Engineer: Our antibody covers a mixed patch of helix, strand and loop on Ribonuclease P protein component 2 from Acidilobus. The target, possibly one domain of the full protein: MITKPSGRPERKARVRRRYIVFEVLTAAELKEDSVRRALESKFQEIFGSESLVLSSFKVIHYDSRLHRGIVRVKSKYTDYAMAVMGLVREIDGVGLLMYPIATSGTVRRAMRKLQKS
The starting antibody, heavy and light variable domains: VH: QVQLVQSGAEVKKPGASVKVSCKASGYTLTVYFMNWVRQAPGQGLEWMGLILTIPGKTNYAQKLQGRVTMTTDTSTSTAYMELRSLRSDDTAVYYCARFLYAGGLDYWGQGTLVTVSS VL: DIQMTQSPSSLSASVGDRVTITCKASQNVNIFLGWYQQKPGKAPKRLIYSYNRLQSGVPSRFSGSGSGTEFTLTISNLQPEDFATYYCQQDRGNSITFGQGTKLEIK

This is the structural model for those sequences.
């Protein structure tokens, strides 16, 4: 844990996270749980359970009306998240296209970018 | 800009092996698929297989199972395709190609002519 | 593997014409079909992805349509630079297959 005050140990590097805003091109209105399961299970399938945990990869938001969502991941795993998005091609038999449209360092900024038309 | 630069043309005898390299330059992602596609003279495109750079998973065309090996060296941003037990009908131009998820540009190497003749 | 059959195998047309090339898959490929153009001595270039999405920088006179097992590439108002060989390609699942190609020649 990072600490400061007098008598404290050296400060450790902070874990940096990225929030990837993505869009889904599809005819279907998908539920957040379906999108989450598809992305997280694909990550686990390709990179394994250990990498899923180490990367902190998670779908933290999905808006079914906008067809947009947010993935959280540790910064050094951003390429892994991008690859997984390209590998999710079908949900419930419906073909789709998933692609990133923005990234940010905070959830607040990512939510703003998600709602921008 | 991303460029894929392949090794030069090769002439081989039947029964030999060939290893073609494909170096990515410019800004590149570290996790991506590299595909290999060949084209015999006057013929169409034939997919040979792919490798996902991390964790190094491969998928080969059924026709080439047992004769082909695809690898990557992430420290040099280079992918390799080795084809063994060459036959005259392996004479072709060999391409490396990145097929990114939709919306991105595809990237192709310039091609490597491999001629197999006795 | 999923077999991809193109028709016709060759086609003659004039500048200004509208041409169509058909691709049939042996199995349902969902939306996972692409169209490529190749000129002699050059690597292929992607024109269409996800069956009907135009690649950036490709003229709007190119269009894709179809579904499942049958797909069509249409080139309207044919231009001199469009004389080339065209391939369909599927990438559903783990394998990728190309059609045998359609050579488009100037009449």
């Amino acid at each position: 844990m990072i600490t400061k005050p007098s008598g404290r140990p050296e400060r450790k590097a902070r874990v940096r996270r990225r929030y990837i805003v993505f869009e889904v091109l599809t005819a279907a209105e998908l539920k957040e749980d379906s999108v989450r399961r598809a992305l997280e299970s694909k990550f686990q399938e390709i990179f394994g359970s250990e990498s899923l945990v180490l990367s902190s990869f998670k779908v933290i938001h999905y808006d079914s009306r906008l067809h947009r969502g947010i993935v959280r991941v540790k910064s050094k795993y951003t390429d892994y998240a991008m690859a997984v998005m390209g590998l999710v091609r079908e949900i419930d038999g419906v073909g789709l296209l998933m692609y990133p449209i923005a990234t940010s360092g905070t959830v607040r900024r990512a939510m703003r970018k998600l709602q921008k038309s | 800009q991303v460029q894929l630069v392949q090794s030069g043309a090769e002439v081989k005898k039947p029964g030999a092996s060939v290893k073609v390299s494909c170096k990515a330059s410019g800004y590149t992602l570290t996790v991506y698929f590299m595909n290999w596609v060949r084209q015999a003279p006057g013929q169409g495109l034939e997919w040979m297989g792919l490798i996902l750079t991390i964790p190094g998973k491969t998928n080969y065309a059924q026709k080439l199972q047992g004769r082909v090996t695809m690898t990557t060296d992430t420290s040099t941003s280079t992918a390799y395709m080795e084809l063994r037990s060459l036959r005259s009908d392996d004479t072709a131009v060999y391409y490396c190609a990145r097929f990114l998820y939709a919306g991105g540009l595809d990237y192709w190497g310039q091609g490597t002519l491999v001629t197999v003749s006795s | 593997d999923i077999q991809m059959t193109q028709s016709p195998s060759s086609l003659s047309a004039s500048v200004g014409d509208r041409v169509t090339i058909t691709c049939k898959a042996s199995q349902n490929v969902n939306i996972f079909l692409g169209w490529y153009q190749q000129k002699p001595g050059k690597a292929p270039k992607r024109l269409i992805y996800s069956y009907n999405r135009l690649q950036s920088g490709v003229p709007s006179r190119f269009s894709g349509s179809g579904s499942g097992t049958e797909f069509t590439l249409t080139i309207s108002n044919l231009q001199p630079e469009d004389f080339a060989t065209y391939y369909c390609q599927q990438d559903r699942g783990n394998s990728i297959t190309f059609g045998q190609g359609t050579k488009l020649e100037i009449k």
What does that surface offer?

Analyst: Helical Ile46, Phe47, Met82, Ala83 and Leu87 are greasy, with acidic Asp79 among them. Strand residues Leu97, Tyr99 and Pro100 add more hydrophobic surface, and a loop carries Arg89, Glu90 and Gly93 to Leu96. The heavy chain mostly faces the helices and strands, the light chain the loop. Numbering runs sequentially along each chain. Everything here is computed: a structure prediction model scores the interface, no assay is involved, and that score sets every verdict.

Engineer: The first candidate carries four substitutions: heavy Leu29Phe in CDR-H1, heavy Phe99Val and Tyr101Phe in CDR-H3, and light Ile96Phe in CDR-L3. How does it fare against the starting design?

Analyst: It is predicted to destabilize the complex strongly, so the starting design remains the reference. Leu29 packed against target Asp79; Phe29 holds nothing steadily. Neighboring heavy Thr30 loses its hydrogen bonds to Asp79. At 101, packing moves from Pro100 to Leu87 and Arg89. Positions 99 and light 96 lack steady contacts before and after. The lost polar contacts with Asp79 may contribute, but four changes arrive together and none can be blamed alone.

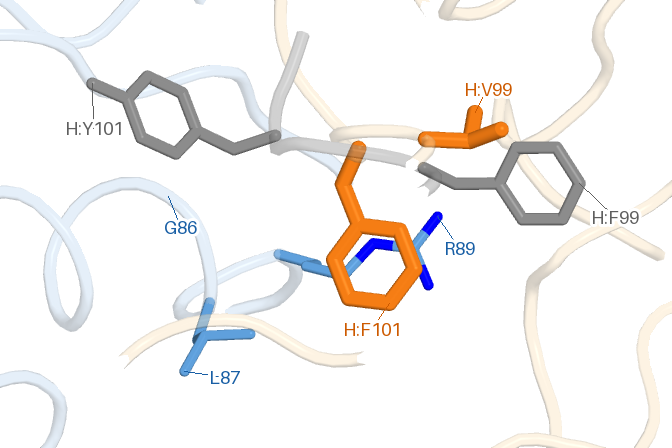
Heavy Tyr101Phe and Phe99Val, old side chains gray and new ones orange, near target Gly86, Leu87 and Arg89 in blue, with the old binder laid onto the new pose. These views use one predicted model apiece and draw its polar contacts as dashes; the text counts only contacts that most of the models share.

Engineer: Next, a single substitution in CDR-L1, light Ile31Leu. Both side chains are hydrophobic and similar in size.

Analyst: The predicted effect is strongly negative, and the reference stands. Ile31 packs on target Gly95 and Leu96. With Leu31 the model settles on no reliable arrangement, so there are no new contacts to compare. Lost greasiness can't be the reason, since leucine is just as hydrophobic; the cause stays open.

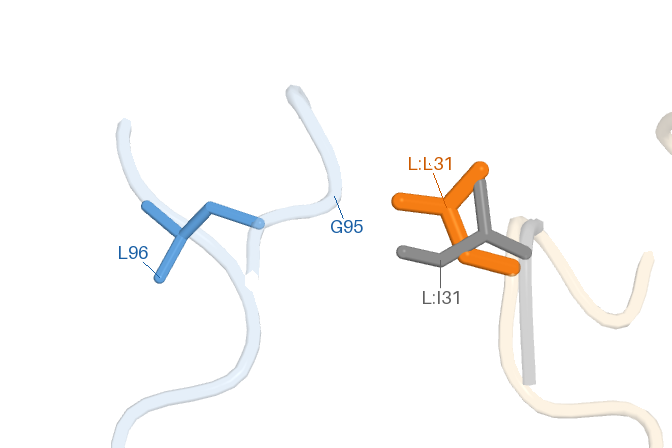
Light Ile31Leu near target Gly95 and Leu96, with the variant laid onto the earlier design's pose.

Engineer: In CDR-H2, what does heavy Leu52Tyr do by itself?

Analyst: It is predicted to improve binding, and it becomes the reference. Oddly, residue 52 only grazes target Ile46 both before and after. The changes lie nearby: heavy Val31 gains Met82 but gives up Phe47, Ile54 gains Phe47, and Leu100 gains Gly86, while Leu29 and the backbone of Thr30 let go of Asp79. The substitution earns the credit, though its own contacts don't show how.

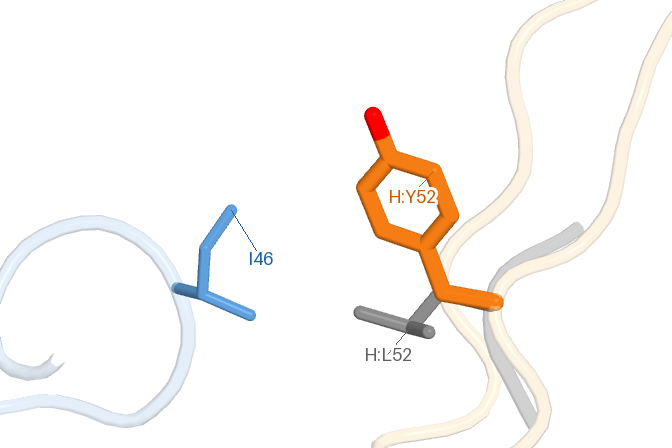
Heavy Leu52Tyr near target Ile46.

Engineer: On that reference, a candidate combines heavy Thr53Ser, Tyr101Phe and Gly104Ala with light Ile96Phe. Does losing the tyrosine hydroxyl matter?

Analyst: The combination outperforms the reference in silico and replaces it. Tyr101's side chain had hydrogen-bonded to the backbone of target Met82 and packed on Met82, Gly86, Tyr99 and Pro100. Phe101 drops the hydrogen bond and Gly86 but keeps the other three, plausibly because its ring is still large and greasy. Ser53 and Ala104 make no steady contact, and light Phe96 merely brushes Arg89. Elsewhere, heavy Tyr52 now packs on Leu87 and Val31 on Ala83. The gain belongs to the group.

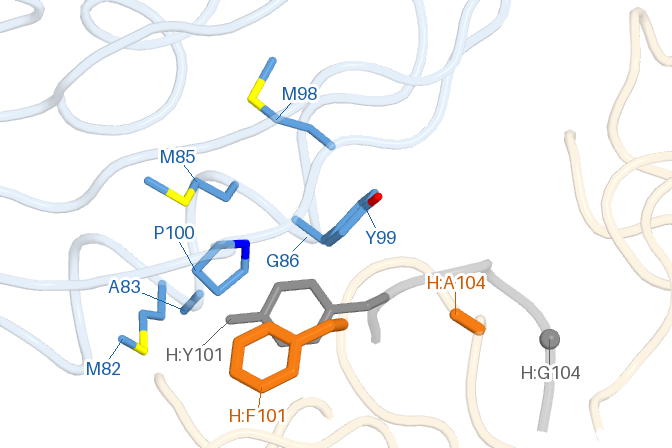
Heavy Tyr101Phe and Gly104Ala near target Met82, Ala83, Met85, Gly86, Met98, Tyr99 and Pro100.

Engineer: Now heavy Ala102Gly alone, in CDR-H3.

Analyst: This one is predicted to be damaging, so the reference is unchanged. Ala102 packs on target Leu97, whereas Gly102 scarcely meets it, likely because glycine has no side chain to offer. Heavy Ile54 also loses its packing on Asp79 and Ala83.

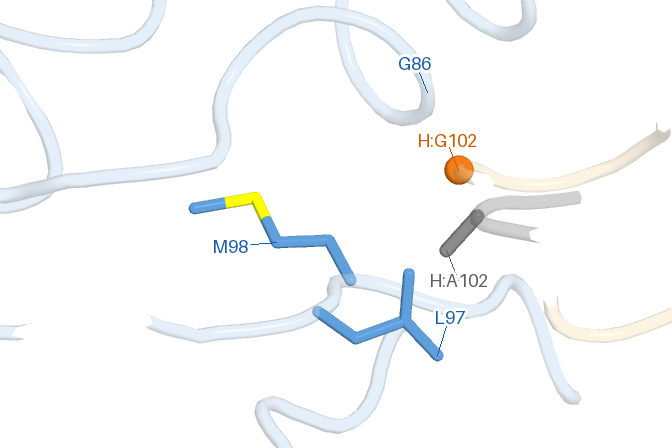
Heavy Ala102Gly near target Gly86, Leu97 and Met98.

Engineer: The same Ala102Gly returns, now with heavy Met34Asp in CDR-H1 and Lys57Ile in CDR-H2. Does the company change anything?

Analyst: It does: this trio is predicted to stabilize the complex and takes over as the reference. Gly102 again gives up Leu97, but here its backbone hydrogen-bonds to target Arg89. Ile57 lightly touches Ile46, where Lys57 had no steady contact; residue 34 has none either way. Light Ile31 loses Leu96. Since glycine alone scored worse on the same background, its value seems to depend on its partners, and nothing separates the contributions of Asp34 and Ile57.

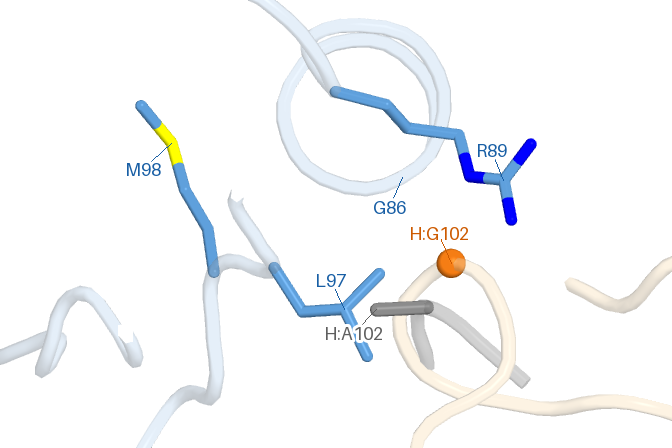
Heavy Ala102Gly near target Gly86, Arg89, Leu97 and Met98.

Engineer: What about heavy Phe33Met and Ile54Phe, joined by light Ser50Phe in CDR-L2?

Analyst: Together they are predicted to be tolerated, with no real change, and the reference is kept. Met33 loses Phe33's packing on target Leu87. Phe54 retains Phe47, Asp79 and Ala83 and adds Tyr80. Light Phe50 packs on Leu25, Leu96 and Leu97, where Ser50 only skimmed Leu97. Against that, the Gly102 backbone bond to Arg89 and light Asn30's bond to the backbone of Gly95 vanish. Gains and losses may simply offset.

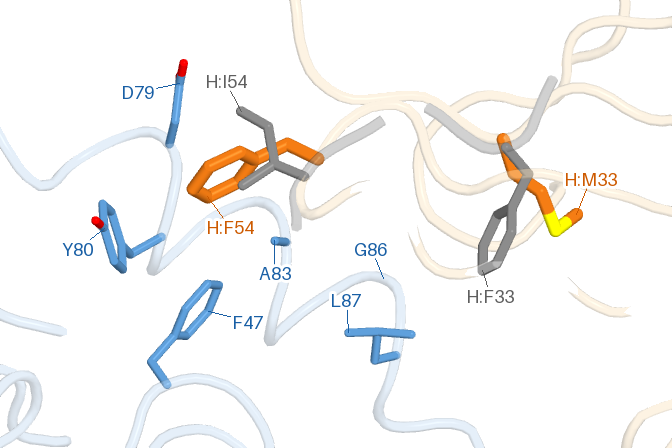
Heavy Ile54Phe and Phe33Met near target Phe47, Asp79, Tyr80, Ala83, Gly86 and Leu87.

Engineer: A broader candidate has heavy Tyr52Pro, Ile54Tyr and Phe101Thr, plus light Phe32Val.

Analyst: It underperforms in silico by a wide margin, and the reference holds. In that reference, Tyr52's side chain hydrogen-bonds to the backbone of target Ala83 and packs on Ala83 and Leu87; Ile54 covers Phe47, Asp79 and Ala83; Phe101 covers Met82, Tyr99 and Pro100; light Phe32 covers Arg89, Glu90 and Gly95. The variant has no dependable predicted pose. Three of the four changes remove an aromatic ring from the interface, which may matter, but the individual shares are unknown.

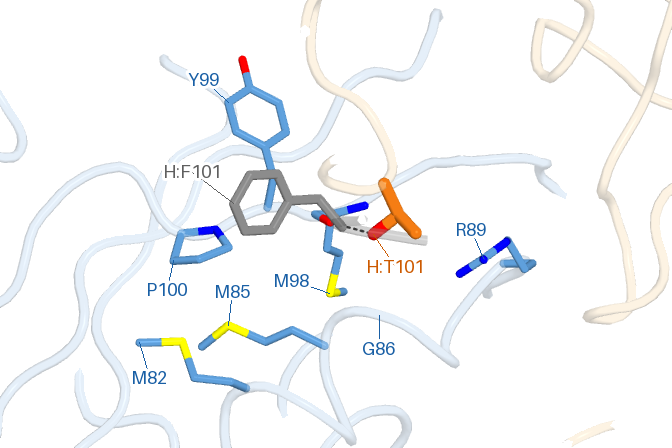
Heavy Phe101Thr near target Met82, Met85, Gly86, Arg89, Met98, Tyr99 and Pro100.

Engineer: Heavy Ile54Leu, then, with nothing else altered?

Analyst: Predicted to be tolerated: the score hardly moves and the reference stays. Leu54 keeps Phe47, Asp79 and Ala83 on the target and adds Tyr80. The two side chains match in size and greasiness, which probably explains the neutral result.

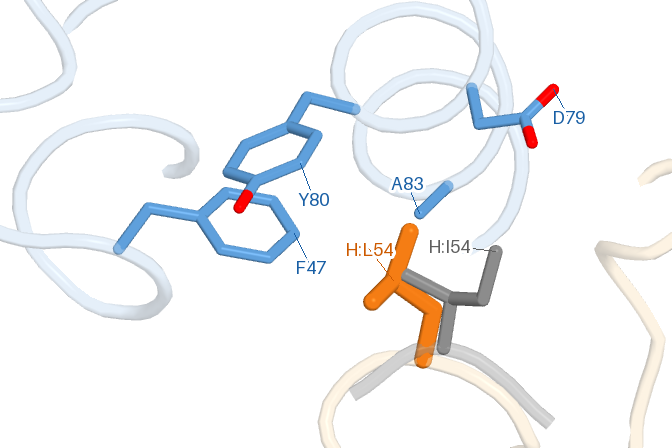
Heavy Ile54Leu near target Phe47, Asp79, Tyr80 and Ala83.

Engineer: One position earlier, heavy Ser53Asn.

Analyst: No meaningful effect is predicted, and the reference carries on. Neither Ser53 nor Asn53 makes a steady contact with the target, so a small effect is unsurprising. The one loss is at a neighbor, where heavy Phe33 no longer packs on Leu87.

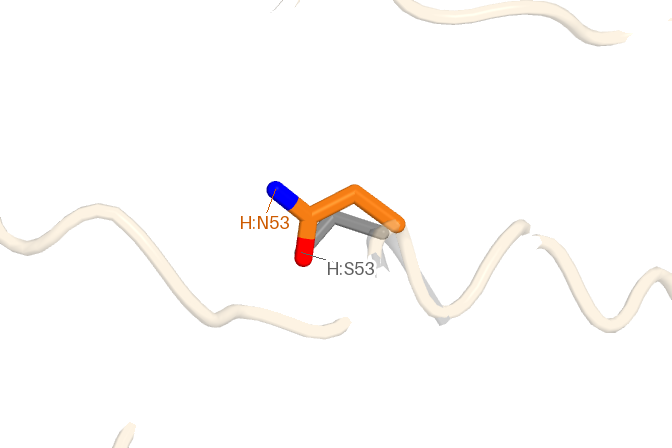
Heavy Ser53Asn, with no target residue close enough to be drawn.

Engineer: The next candidate joins heavy Phe33Leu to light Asn30Tyr and Arg92Lys. Lysine at least keeps the positive charge.

Analyst: The trio is predicted to impair binding severely, so the reference remains. Asn30's side chain hydrogen-bonds to the backbone of target Gly93 and Gly95; Tyr30 just grazes Gly93. Arg92 forms a salt bridge with Glu90, but Lys92 only brushes Arg89, so a positive charge alone does not preserve the pairing. Leu33 also loses Leu87. The weakened polar contacts are a likely factor, though the three changes are not separated.

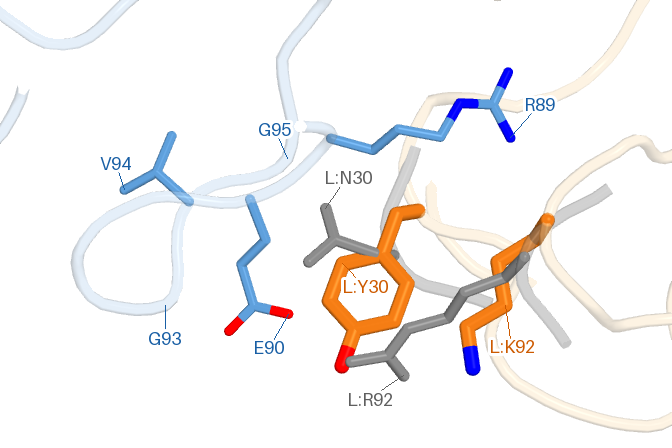
Light Asn30Tyr and Arg92Lys near target Arg89, Glu90, Gly93, Val94 and Gly95.

Engineer: Consider heavy Tyr52Phe, Phe101Tyr and Gly102Ala, which partly walk back earlier changes.

Analyst: The predicted effect is negative, and the reference is retained. Phe52 still packs on target Leu87 but loses Ala83 and the hydrogen bond to its backbone, as expected without a hydroxyl. Tyr101 trades Met82 for Met85 and Gly86 while keeping Tyr99 and Pro100. Ala102 recovers Leu97 and forfeits the backbone bond to Arg89. Heavy Ile57 and light Ile31 gain packing on Ile46 and Leu96, evidently not enough to compensate. The blame is shared.

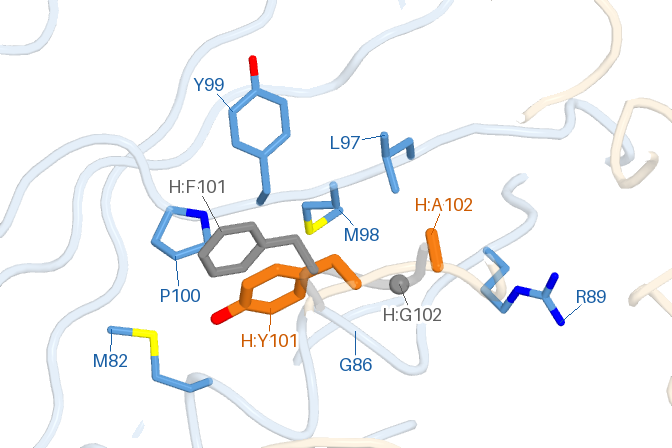
Heavy Phe101Tyr and Gly102Ala near target Met82, Gly86, Arg89, Leu97, Met98, Tyr99 and Pro100.

Engineer: And heavy Phe101Leu as a lone substitution?

Analyst: It is predicted to be tolerated, about level with the reference, which stays in place. Leu101 still packs on target Tyr99 but drops Met82 and Pro100. Phe33's packing on Leu87 and Gly102's backbone bond to Arg89 disappear too. Leucine remains hydrophobic, but the contacts don't explain why so many losses cost so little.

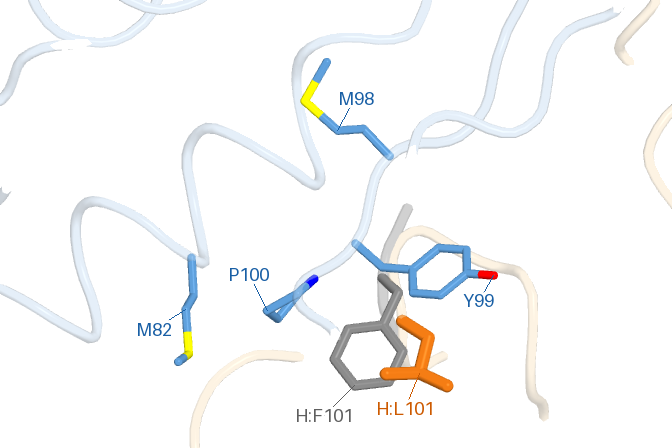
Heavy Phe101Leu near target Met82, Met98, Tyr99 and Pro100.

Engineer: Heavy Ile54Glu and Phe101Asn come next, with light Asn30Asp and Phe32Trp.

Analyst: This set is predicted to destabilize the complex heavily; the reference survives. The model offers no trustworthy pose, so replacement contacts can't be read. One plausible problem is Glu54: it swaps a greasy side chain packed on Phe47 and Ala83 for a negative charge beside the target's Asp79. The other three also alter contacting residues, so the cause is unresolved.

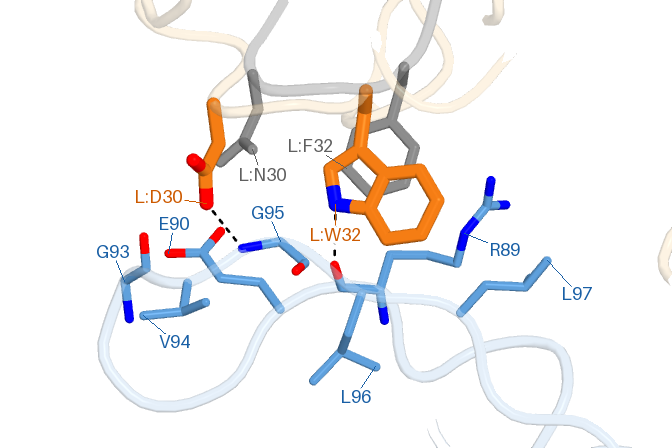
Light Phe32Trp and Asn30Asp near target Arg89, Glu90, Gly93, Val94, Gly95, Leu96 and Leu97.

Engineer: A gentler-looking group is heavy Thr30Ser, Ile54Val and Gly103Ala with light Ile31Thr.

Analyst: Gentle or not, the predicted effect is strongly negative, and the reference is untouched. Ser30 preserves the hydrogen bond to target Asp79. Val54 keeps Phe47 and Ala83, gaining Tyr80 but losing Asp79. Ala103 loses a faint touch on Leu97, and the Gly102 backbone bond to Arg89 goes. Light Thr31 only skims Gly95, where Ile31 packed. Threonine's greater polarity makes it a suspect, but the group hides its individual effect.

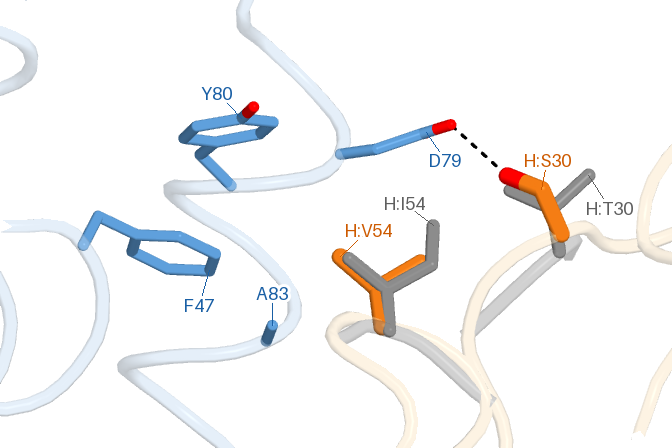
Heavy Ile54Val and Thr30Ser near target Phe47, Asp79, Tyr80 and Ala83.

Engineer: Finally, heavy Gly102Val with light Asn30Lys and Asp91Ser. Lysine might find Glu90.

Analyst: The candidate is predicted to be highly damaging, even though Lys30 does form a salt bridge with target Glu90 and its side chain still bonds to the backbone of Gly93. Val102 packs on Leu97 and Tyr99 but loses the backbone bond to Arg89. Ser91 keeps its own backbone bond to Arg89 but, being uncharged, cannot maintain Asp91's salt bridge. That loss may weigh heavily, though the three changes remain entangled. The reference stands.

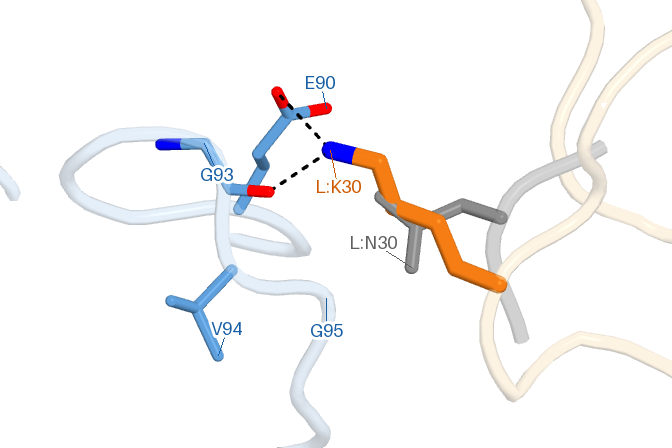
Light Asn30Lys near target Glu90, Gly93, Val94 and Gly95.

Engineer: So which design comes out best overall?

Analyst: The one carrying heavy Met34Asp, Leu52Tyr, Thr53Ser, Lys57Ile, Tyr101Phe, Ala102Gly and Gly104Ala, plus light Ile96Phe. It is predicted to be far better than the starting design, with a confident modelled interface. Its sequence: VH: QVQLVQSGAEVKKPGASVKVSCKASGYTLTVYFDNWVRQAPGQGLEWMGLIYSIPGITNYAQKLQGRVTMTTDTSTSTAYMELRSLRSDDTAVYYCARFLFGGALDYWGQGTLVTVSS VL: DIQMTQSPSSLSASVGDRVTITCKASQNVNIFLGWYQQKPGKAPKRLIYSYNRLQSGVPSRFSGSGSGTEFTLTISNLQPEDFATYYCQQDRGNSFTFGQGTKLEIK

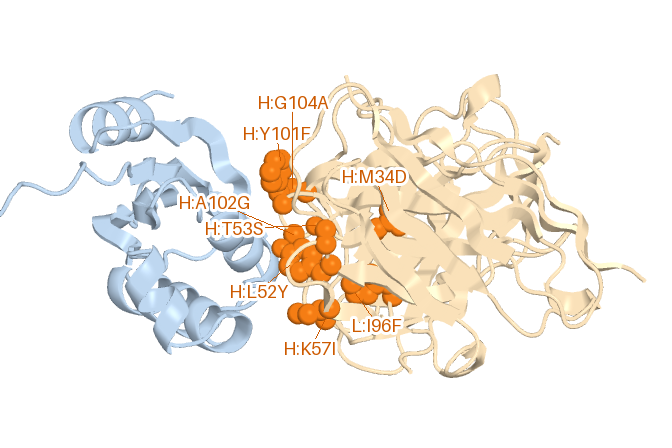
The whole final complex, target pale blue and binder pale orange, with side chains that differ from the start as orange spheres.

Engineer: What does this target want from a binder?

Analyst: On the heavy side, the predictions favor greasy side chains against the helices and strands. Position 54 accepts isoleucine or leucine, and phenylalanine passed within a neutral group; glutamate there appeared only in a failed group and is best avoided. At 101, phenylalanine works and leucine is tolerated, while threonine and asparagine occurred only in failures. Tyrosine suits 52, the clearest single gain, and a hydroxyl at 30 can reach Asp79. Position 53 looks permissive. Glycine at 102 is favored only in the right company.

The light chain reads the loop and seems less forgiving. Ile31 should stay, since even leucine alone is predicted to be severely damaging. The safest course is to keep Asn30 for the loop backbone, Phe32 for packing around Arg89 and Glu90, Asp91 opposite Arg89, and Arg92 opposite Glu90. Every candidate that altered one of these four fared far worse, but always with other changes aboard, so their individual importance is still an inference.